The target is a GNAT family N-acetyltransferase from Tumebacillus.

Target sequence: MAIRTEQITTEEQYGLALEIRMIVFVQEQNVPSEIEVDEYENEAIHVLAYDEAGRPVATGRIRPYTDGAGKMERIAVRKEGRGKGYGAAIMHKLEEIGREQGFVKFILEAQTHAETFYEKLGYANISDEPFLDAGIWHVRMVKQA

Starting minibinder sequence: SEEEDAEVAAKYLAKAAKLLDEYVEAREGGKSKKEVLKAFRKLKKHLKEARKNKKVARFLRRYKRQ

Computed backbone of the complex, before any changes:
Amino acid sequence: MAIRTEQITTEEQYGLALEIRMIVFVQEQNVPSEIEVDEYENEAIHVLAYDEAGRPVATGRIRPYTDGAGKMERIAVRKEGRGKGYGAAIMHKLEEIGREQGFVKFILEAQTHAETFYEKLGYANISDEPFLDAGIWHVRMVKQA
Amino acid sequence: SEEEDAEVAAKYLAKAAKLLDEYVEAREGGKSKKEVLKAFRKLKKHLKEARKNKKVARFLRRYKRQ
Repeated sequence: MAIRTEQITTEEQYGLALEIRMIVFVQEQNVPSEIEVDEYENEAIHVLAYDEAGRPVATGRIRPYTDGAGKMERIAVRKEGRGKGYGAAIMHKLEEIGREQGFVKFILEAQTHAETFYEKLGYANISDEPFLDAGIWHVRMVKQA
Repeated sequence: SEEEDAEVAAKYLAKAAKLLDEYVEAREGGKSKKEVLKAFRKLKKHLKEARKNKKVARFLRRYKRQ
């Protein structure tokens, strides 16, 4: 069955996404900065992915960045949904939205353990070397739209 | 101090966890949509306050700059 994804348009949907972010980033990874409702939250377009039972299992957002890019942020998949394509589904949906918005490329800062996941989706590491963010090593990755 | 900032940040995160639990309990416990949204808005408001709390912001910036 195709994975259901949707753009968030209601406060109820946004609440589901924020719950996933808190579980994944705070409780599991101890990266509390990723749950912040920052100044880009209203500007960003948010998405959800659901499992076969209709439970929300993954989320992410895209916002305008520099040089015509869309920046992918807050990508989170619940533990029970990992390895089942939900992360890829979120990324495909965000890329679709980003093309509709006219972004010419997509940029993200991946935790190094997730680099291979993004490479399989067509992203290329453009960092000379990894950098620390919130105590976790990251690389910047780019894909042309 | 770093210890004071860490203590404030821990309190901030503990309250965020409590508010999340309350929101999830309301949503799964059959409360009205209005009551569920009210619980969620409390959580969202608390999470937005991170930008305004200097000790929390300082701790998170110090943590990020490693």

All structures and binding effects described here are computed predictions, not experimental measurements.

## Mutant 1

Problem: Leu20, in the binder's first helix, rests against the target's Glu19 and Met22. What does Leu20Phe do?

Solution: The modelled interface improves greatly, and this mutant becomes the parent sequence. Phe20 keeps both contacts and adds target Ile23, so the larger ring probably covers this helical surface more fully. The binder also shifts, gaining hydrogen bonds to target Gly15 and Glu34 while its second helix gives up some packing.

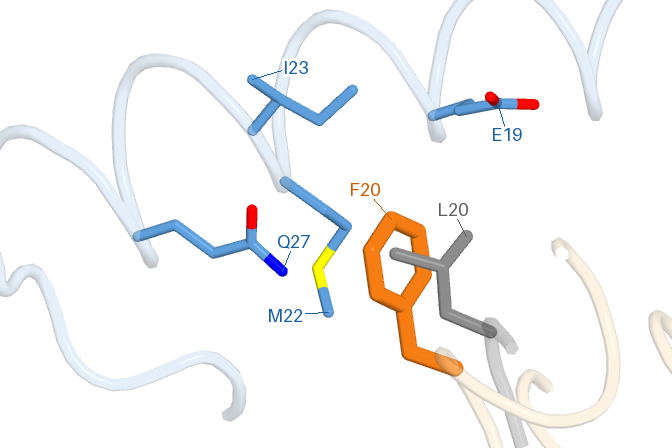
Leu20Phe is shown with the old side chain in gray, the new one in orange, and target Glu19, Met22, Ile23 and Gln27 in blue. These views use one predicted model apiece and draw its polar contacts as dashes; some don't hold up in repeat predictions, and the text doesn't count them.

## Mutant 2

Problem: Binder Ala16 grazes target Ser33 and Glu34, Phe40 covers target Glu11, Tyr14, Gly15 and Leu18, and Lys44 meets target Glu11 and Tyr14. How do Ala16Arg, Phe40Met and Lys44Arg fare together?

Solution: The mutant scores below the parent sequence. In a shifted pose, Arg16 reaches target Met22 and Val26, and Arg44 trades the Glu11 salt bridge for a hydrogen bond to target Asn42. Met40 loses Gly15 and Leu18, a plausible cost, though no edit is isolated.

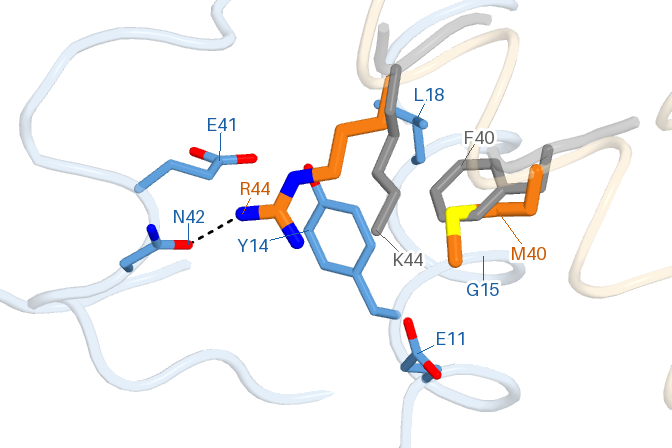
Phe40Met and Lys44Arg appear with target Glu11, Tyr14, Gly15, Leu18 and Asn42.

## Mutant 3

Problem: Leu37 in the binder's second helix leans on target Glu11, while Lys64 in the third skims target Asp133 and Ala134. What follows from Leu37Arg and Lys64Arg?

Solution: Predicted binding is far weaker. No reliable bound arrangement emerges, so contacts cannot explain the loss. Nearby acidic residues are apparently not enough to make arginine a good fit.

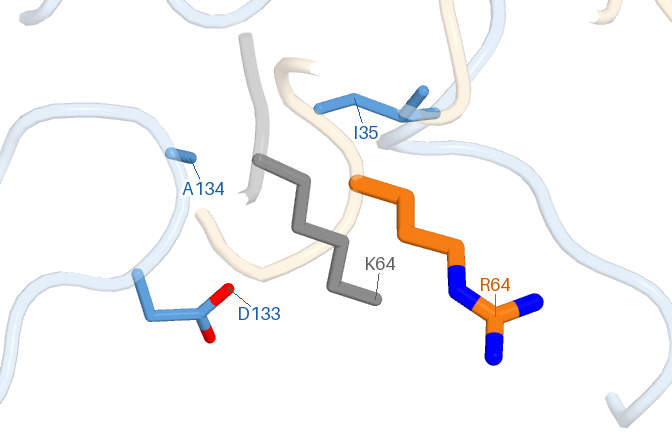
Lys64Arg is laid onto the parent's pose beside target Ile35, Asp133 and Ala134.

## Mutant 4

Problem: Binder Phe40 lies over target Tyr14, Gly15 and Leu18, and its neighbor Arg41 forms a salt bridge with target Glu11. What happens with Phe40Tyr and Arg41Tyr?

Solution: The modelled interface deteriorates sharply, and the binder's placement becomes uncertain. Burying a hydroxyl at position 40 could be costly, as could removing the charge at 41.

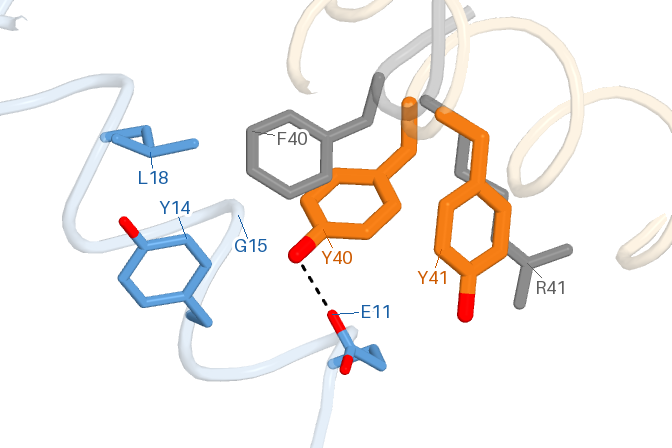
Phe40Tyr and Arg41Tyr are drawn with target Glu11, Tyr14, Gly15 and Leu18.

## Mutant 5

Problem: Lys42, in the binder's second helix, has no lasting contact with the target. Does Lys42Arg matter?

Solution: The mutant scores about level with the parent sequence and is not kept. Arg42 preserves the charge and likewise finds no stable partner.

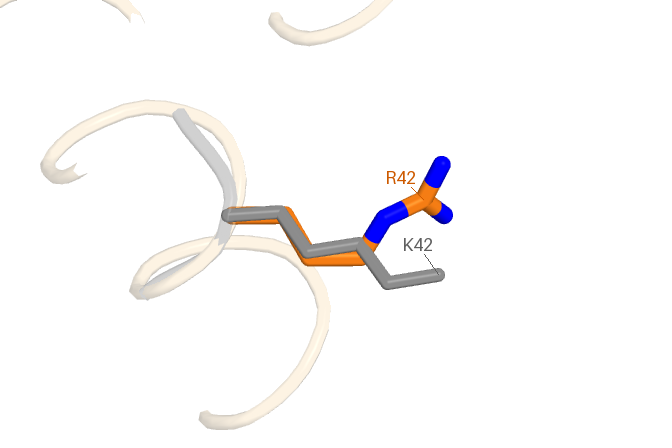
Lys42Arg is shown with no target residue near enough to draw.

## Mutant 6

Problem: Binder Asp21 only brushes target Gln27, whereas Phe40 spans the patch around target Tyr14 and Leu18. What is the effect of Asp21Arg with Phe40Asn?

Solution: This pair is predicted to bind much more weakly, with no dependable pose. Small, polar asparagine is probably a poor substitute for a ring on this patch, although Arg21 may contribute.

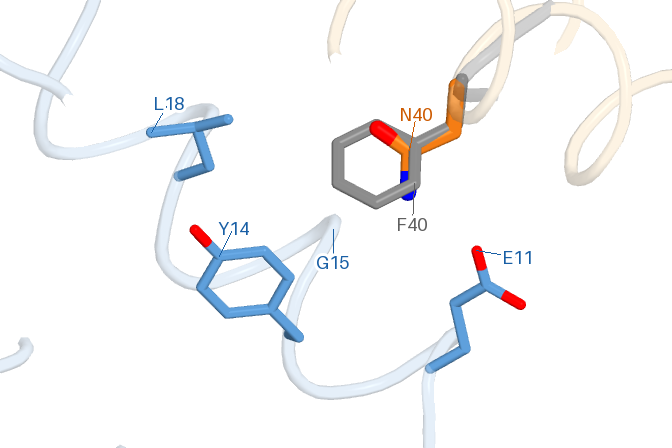
Phe40Asn is overlaid on the parent's pose near target Glu11, Tyr14, Gly15 and Leu18.

## Mutant 7

Problem: Binder Leu13 touches target Pro32 and Glu34, with a backbone hydrogen bond to the latter, and binder Lys33 pairs with target Glu12. How do Leu13Arg and Lys33Leu compare with the parent sequence?

Solution: The mutant scores above it, and both edits carry forward. Arg13 keeps the packing and forms a salt bridge with Glu34, while Leu33 rests on Glu12 without the former charge pair. Arginine may suit this target loop because it offers both a hydrocarbon stem and a positive tip, but either edit could supply the gain.

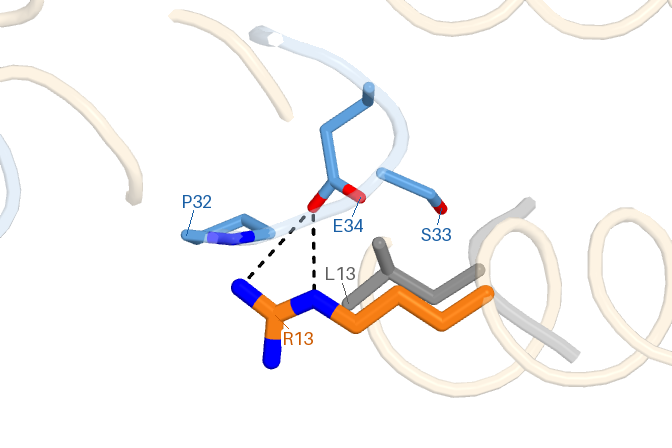
Leu13Arg appears beside target Pro32, Ser33 and Glu34.

## Mutant 8

Problem: Binder Tyr63 sits against target Pro32 and Ala134, and binder Lys64 shares a backbone-to-backbone hydrogen bond with Ala134. What do Tyr63Arg and Lys64Arg change?

Solution: Predicted binding is essentially unchanged, and the parent sequence stays. Arg63 holds no consistent contact and Arg64 just grazes target Ile35, suggesting that the original contacts add little.

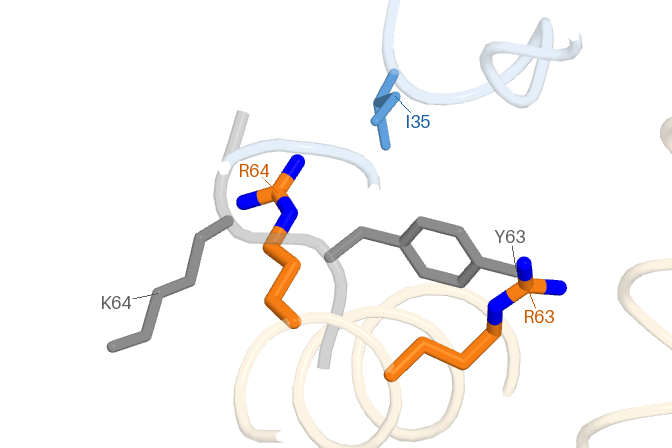
Tyr63Arg and Lys64Arg are shown near target Ile35, with the old binder laid onto the new pose.

## Mutant 9

Problem: Binder Lys64 bonds to target Ala134 through the main chain. What does Lys64Arg do alone?

Solution: It scores about the same as the parent sequence and is left out. Arg64 lies against target Asp133, with a backbone hydrogen bond to it. This tolerance points to Leu37Arg as the likelier cause of the loss in mutant 3, though that mutant has an earlier parent.

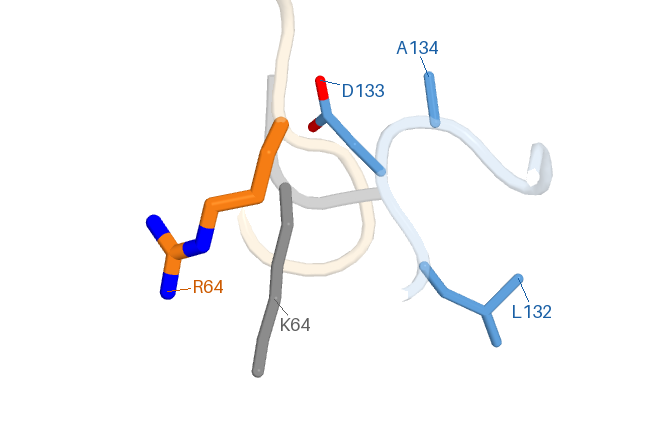
Lys64Arg is drawn with target Leu132, Asp133 and Ala134.

## Mutant 10

Problem: Ala50, in the binder's second helix, scarcely reaches target Glu34. How does Ala50Tyr fare?

Solution: The modelled interface deteriorates. Tyr50 does pack against Glu34, so the contacts do not explain the result. Perhaps the bulky ring hinders that glutamate's access to water.

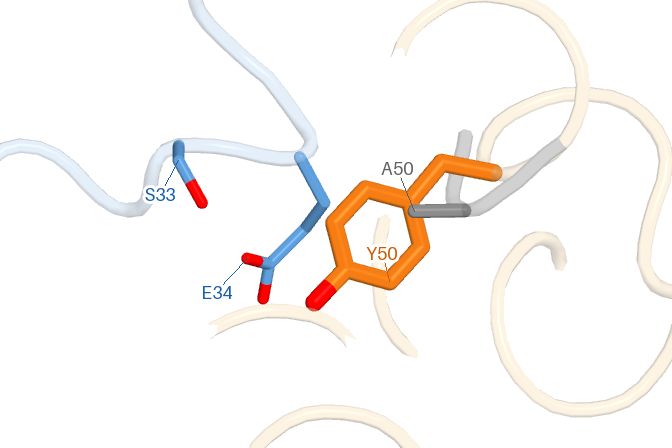
Ala50Tyr appears next to target Ser33 and Glu34.

## Mutant 11

Problem: Binder Arg13 pairs with target Glu34, Phe20 covers target Glu19, Met22 and Ile23, and binder Tyr23 hydrogen-bonds to the backbone of target Gly15. What comes of Arg13Val, Phe20Tyr and Tyr23Arg?

Solution: The mutant scores far below the parent sequence and cannot be placed with confidence. Valine cannot form the salt bridge, and the other edits make two packing residues more polar. Any of these changes could be responsible.

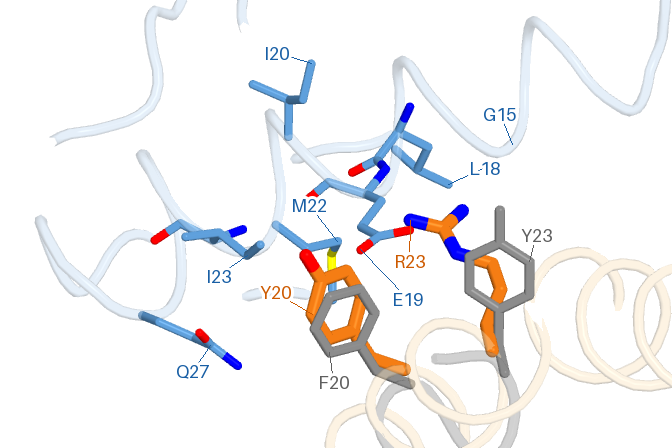
Phe20Tyr and Tyr23Arg are laid onto the parent's pose near target Gly15, Leu18, Glu19, Met22 and Ile23.

## Mutant 12

Problem: Binder Leu37 lies along target Glu11 and Glu12, and Lys64 has its backbone bond to target Ala134. What do Leu37His and Lys64Tyr bring?

Solution: The mutant is predicted to bind more weakly. Tyr64 settles on target Pro32 and Ala134, but His37 only skims Glu12, and binder Tyr23, Leu33 and Tyr63 each lose some packing. Together with mutant 3, this suggests that position 37 prefers leucine to a polar side chain.

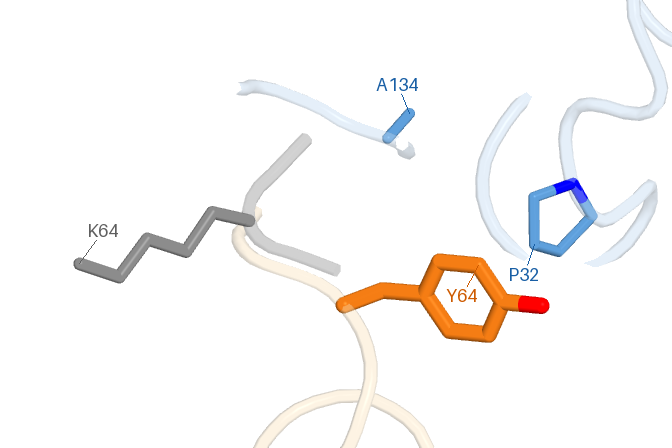
Lys64Tyr is shown by target Pro32 and Ala134, with the old binder superimposed on the new pose.

## Mutant 13

Problem: Binder Phe40 contacts target Glu11, Tyr14, Gly15 and Leu18, while binder Leu47 touches target Ser33. How does the design respond to Phe40Arg and Leu47His?

Solution: The modelled interface deteriorates severely, leaving no trustworthy pose. A charge probably sits poorly against Tyr14 and Leu18. Methionine, tyrosine, asparagine and arginine at position 40 all accompany losses, although always alongside other edits.

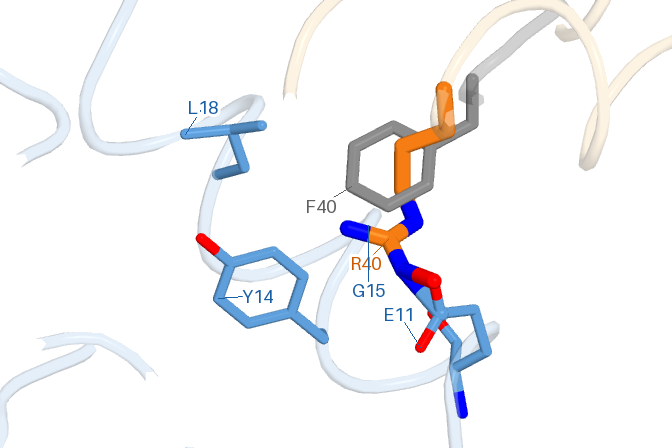
Phe40Arg appears with target Glu11, Tyr14, Gly15 and Leu18.

## Mutant 14

Problem: Glu7, early in the binder's first helix, makes no persistent target contact. Does the charge reversal Glu7Arg make a difference?

Solution: Predicted binding holds steady, and the edit is not adopted. Arg7 seems too remote to matter. Binder Arg13 loses its packing against target Glu34, at no evident cost.

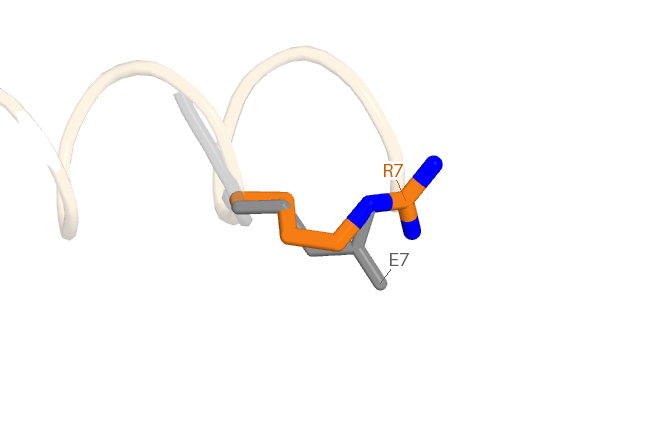
Glu7Arg is shown with no target residue within drawing range.

## Mutant 15

Problem: Binder Val24 touches target Glu19, Leu33 touches target Glu12, and Lys44 pairs with target Glu11 while resting on Tyr14. What results from Val24Ala, Leu33Phe and Lys44Pro?

Solution: Much weaker binding is predicted. Phe33 still meets Glu12, but Ala24 hardly reaches Glu19 and Pro44 loses both of lysine's partners. Proline lacks the backbone amide hydrogen that a helix relies on, making it a likely, though unproven, culprit.

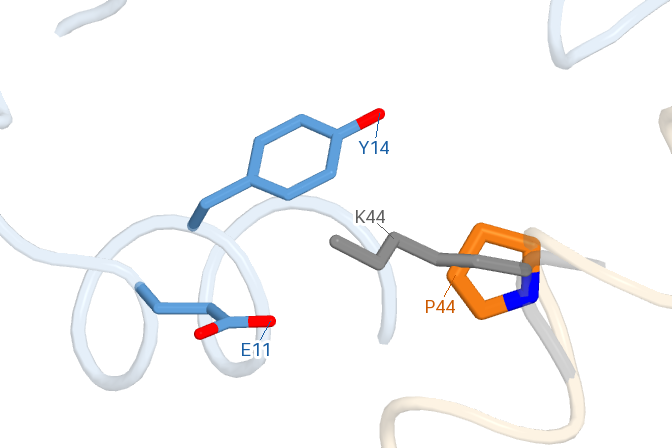
Lys44Pro is drawn beside target Glu11 and Tyr14.

## Mutant 16

Problem: Binder Tyr63 rests on target Pro32 and Ala134. Binder Arg65 contacts target Ile35 and Asp133 and forms a salt bridge with Glu36, close to the target's positive Arg74. What do Tyr63Ile and Arg65Glu do?

Solution: The mutant roughly ties with the parent sequence, which is retained. Ile63 only brushes target Pro32 and Gly135, and Glu65 disengages. Relief of repulsion from Arg74 may offset the lost contacts, or this end of the binder may simply contribute little.

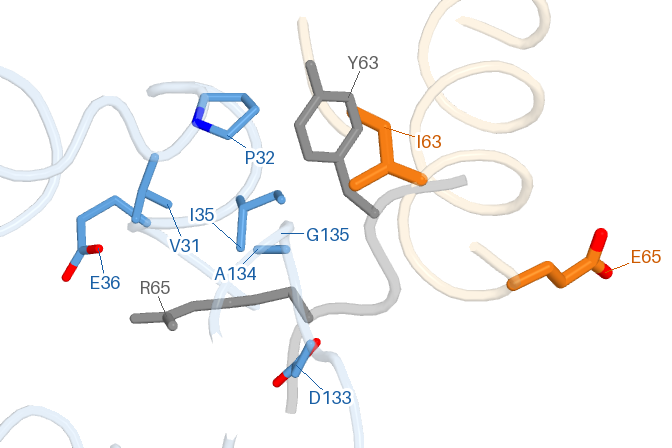
Tyr63Ile and Arg65Glu appear with target Pro32, Ile35, Glu36, Asp133, Ala134 and Gly135.

## Mutant 17

Problem: Binder Lys44 forms a salt bridge with target Glu11 and leans on Tyr14, while binder Ala57 and Phe59 have no regular target partners. How do Lys44Leu, Ala57Gln and Phe59Trp fare?

Solution: The mutant is predicted to bind more tightly and becomes the parent sequence. Leu44 spans target Tyr14 and Val37, Trp59 reaches target Pro32, and Gln57 stays out of the interface. Added nonpolar packing plausibly outweighs the lost salt bridge, but no single edit can be credited.

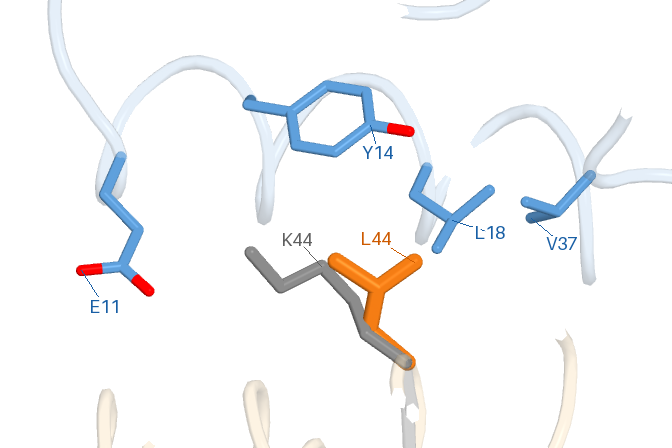
Lys44Leu is shown among target Glu11, Tyr14, Leu18 and Val37.

## Mutant 18

Problem: Binder Glu28 lies near target Glu19, which is also negative. What is the effect of Glu28Gly?

Solution: The modelled interface is about as good as before, and the edit is not carried forward. Gly28 has no stable target contact. Either the repulsion is mild, or glycine's low helix propensity may cancel the benefit of removing it.

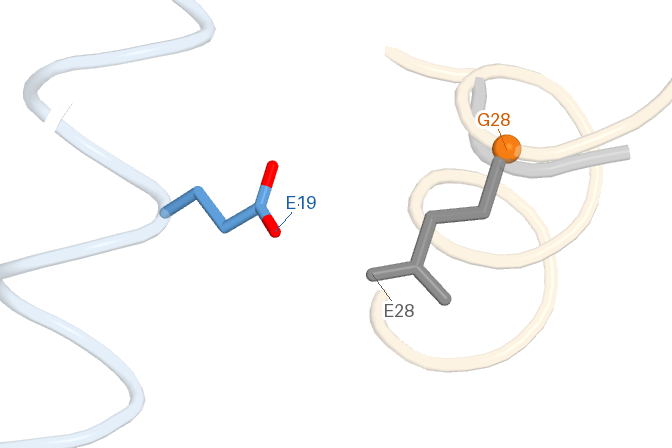
Glu28Gly is drawn with target Glu19.

## Mutant 19

Problem: Binder Phe20, Tyr23 and Arg27 surround target Glu19, the arginine forming a salt bridge, and also touch target Ile23, Gly15 and Leu16, respectively. What happens with Phe20Ile, Tyr23Arg and Arg27Tyr?

Solution: The mutant scores below the parent sequence. Arg23 takes over the salt bridge and keeps the hydrogen bond to Gly15, while Tyr27 lies on Leu16 and Glu19. However, Ile20 meets target Met22 and Val26 without reaching Glu19 or Ile23, and binder Leu44 loses target Tyr14 and Val37. Preserving the charge pair seemingly cannot make up for that packing.

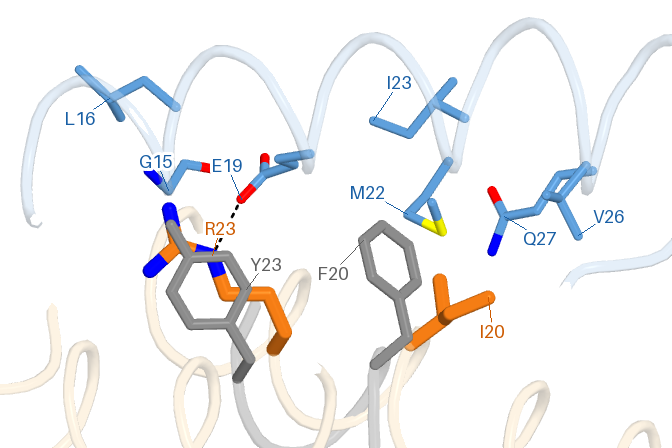
Phe20Ile and Tyr23Arg appear with target Gly15, Glu19, Met22, Ile23 and Val26.

## What the predictions favor

The best design is mutant 17, which scores far above the start and carries Leu13Arg, Leu20Phe, Lys33Leu, Lys44Leu, Ala57Gln and Phe59Trp.

Final sequence: SEEEDAEVAAKYRAKAAKLFDEYVEAREGGKSLKEVLKAFRKLLKHLKEARKNKKVQRWLRRYKRQ

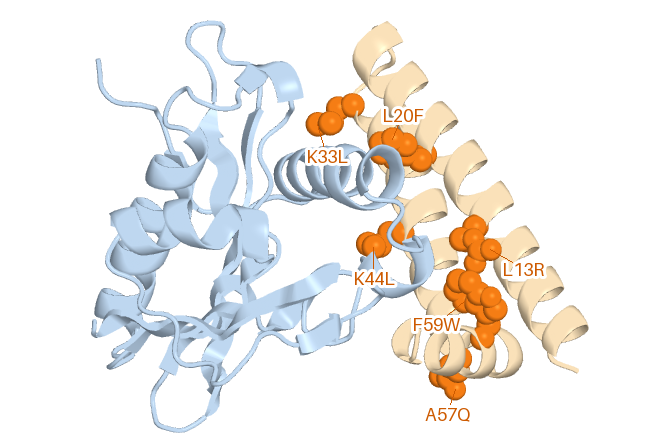
The whole final complex shows the target in pale blue and the binder in pale orange, with side chains that differ from the start as orange spheres.

The predictions favor aromatic and aliphatic packing along the target's helical stretch from Glu11 to Ile23. Binder Phe20, against target Glu19, Met22 and Ile23, has the clearest support, since its large gain comes from a single edit. Combined edits also argue for keeping binder Phe40 over target Tyr14, Gly15 and Leu18, Leu37 along target Glu11 and Glu12, and Tyr23 at target Gly15. Binder Leu44 and Trp59, favored as part of a group, extend the packing to target Val37 and Pro32.

Around this core, the best model pairs binder Arg13, Arg27, Arg41 and Arg51 with target Glu34, Glu19, Glu11 and Glu39, respectively. Arginine seems useful where it reaches an acid without sacrificing packing. Binder positions 7, 28, 42 and 63 to 65 accept substitutions with little predicted effect.

The predictions weigh against polar or charged replacements at binder positions 37 and 40, giving up phenylalanine at 20 or 40, tyrosine at 50, and proline within the second helix.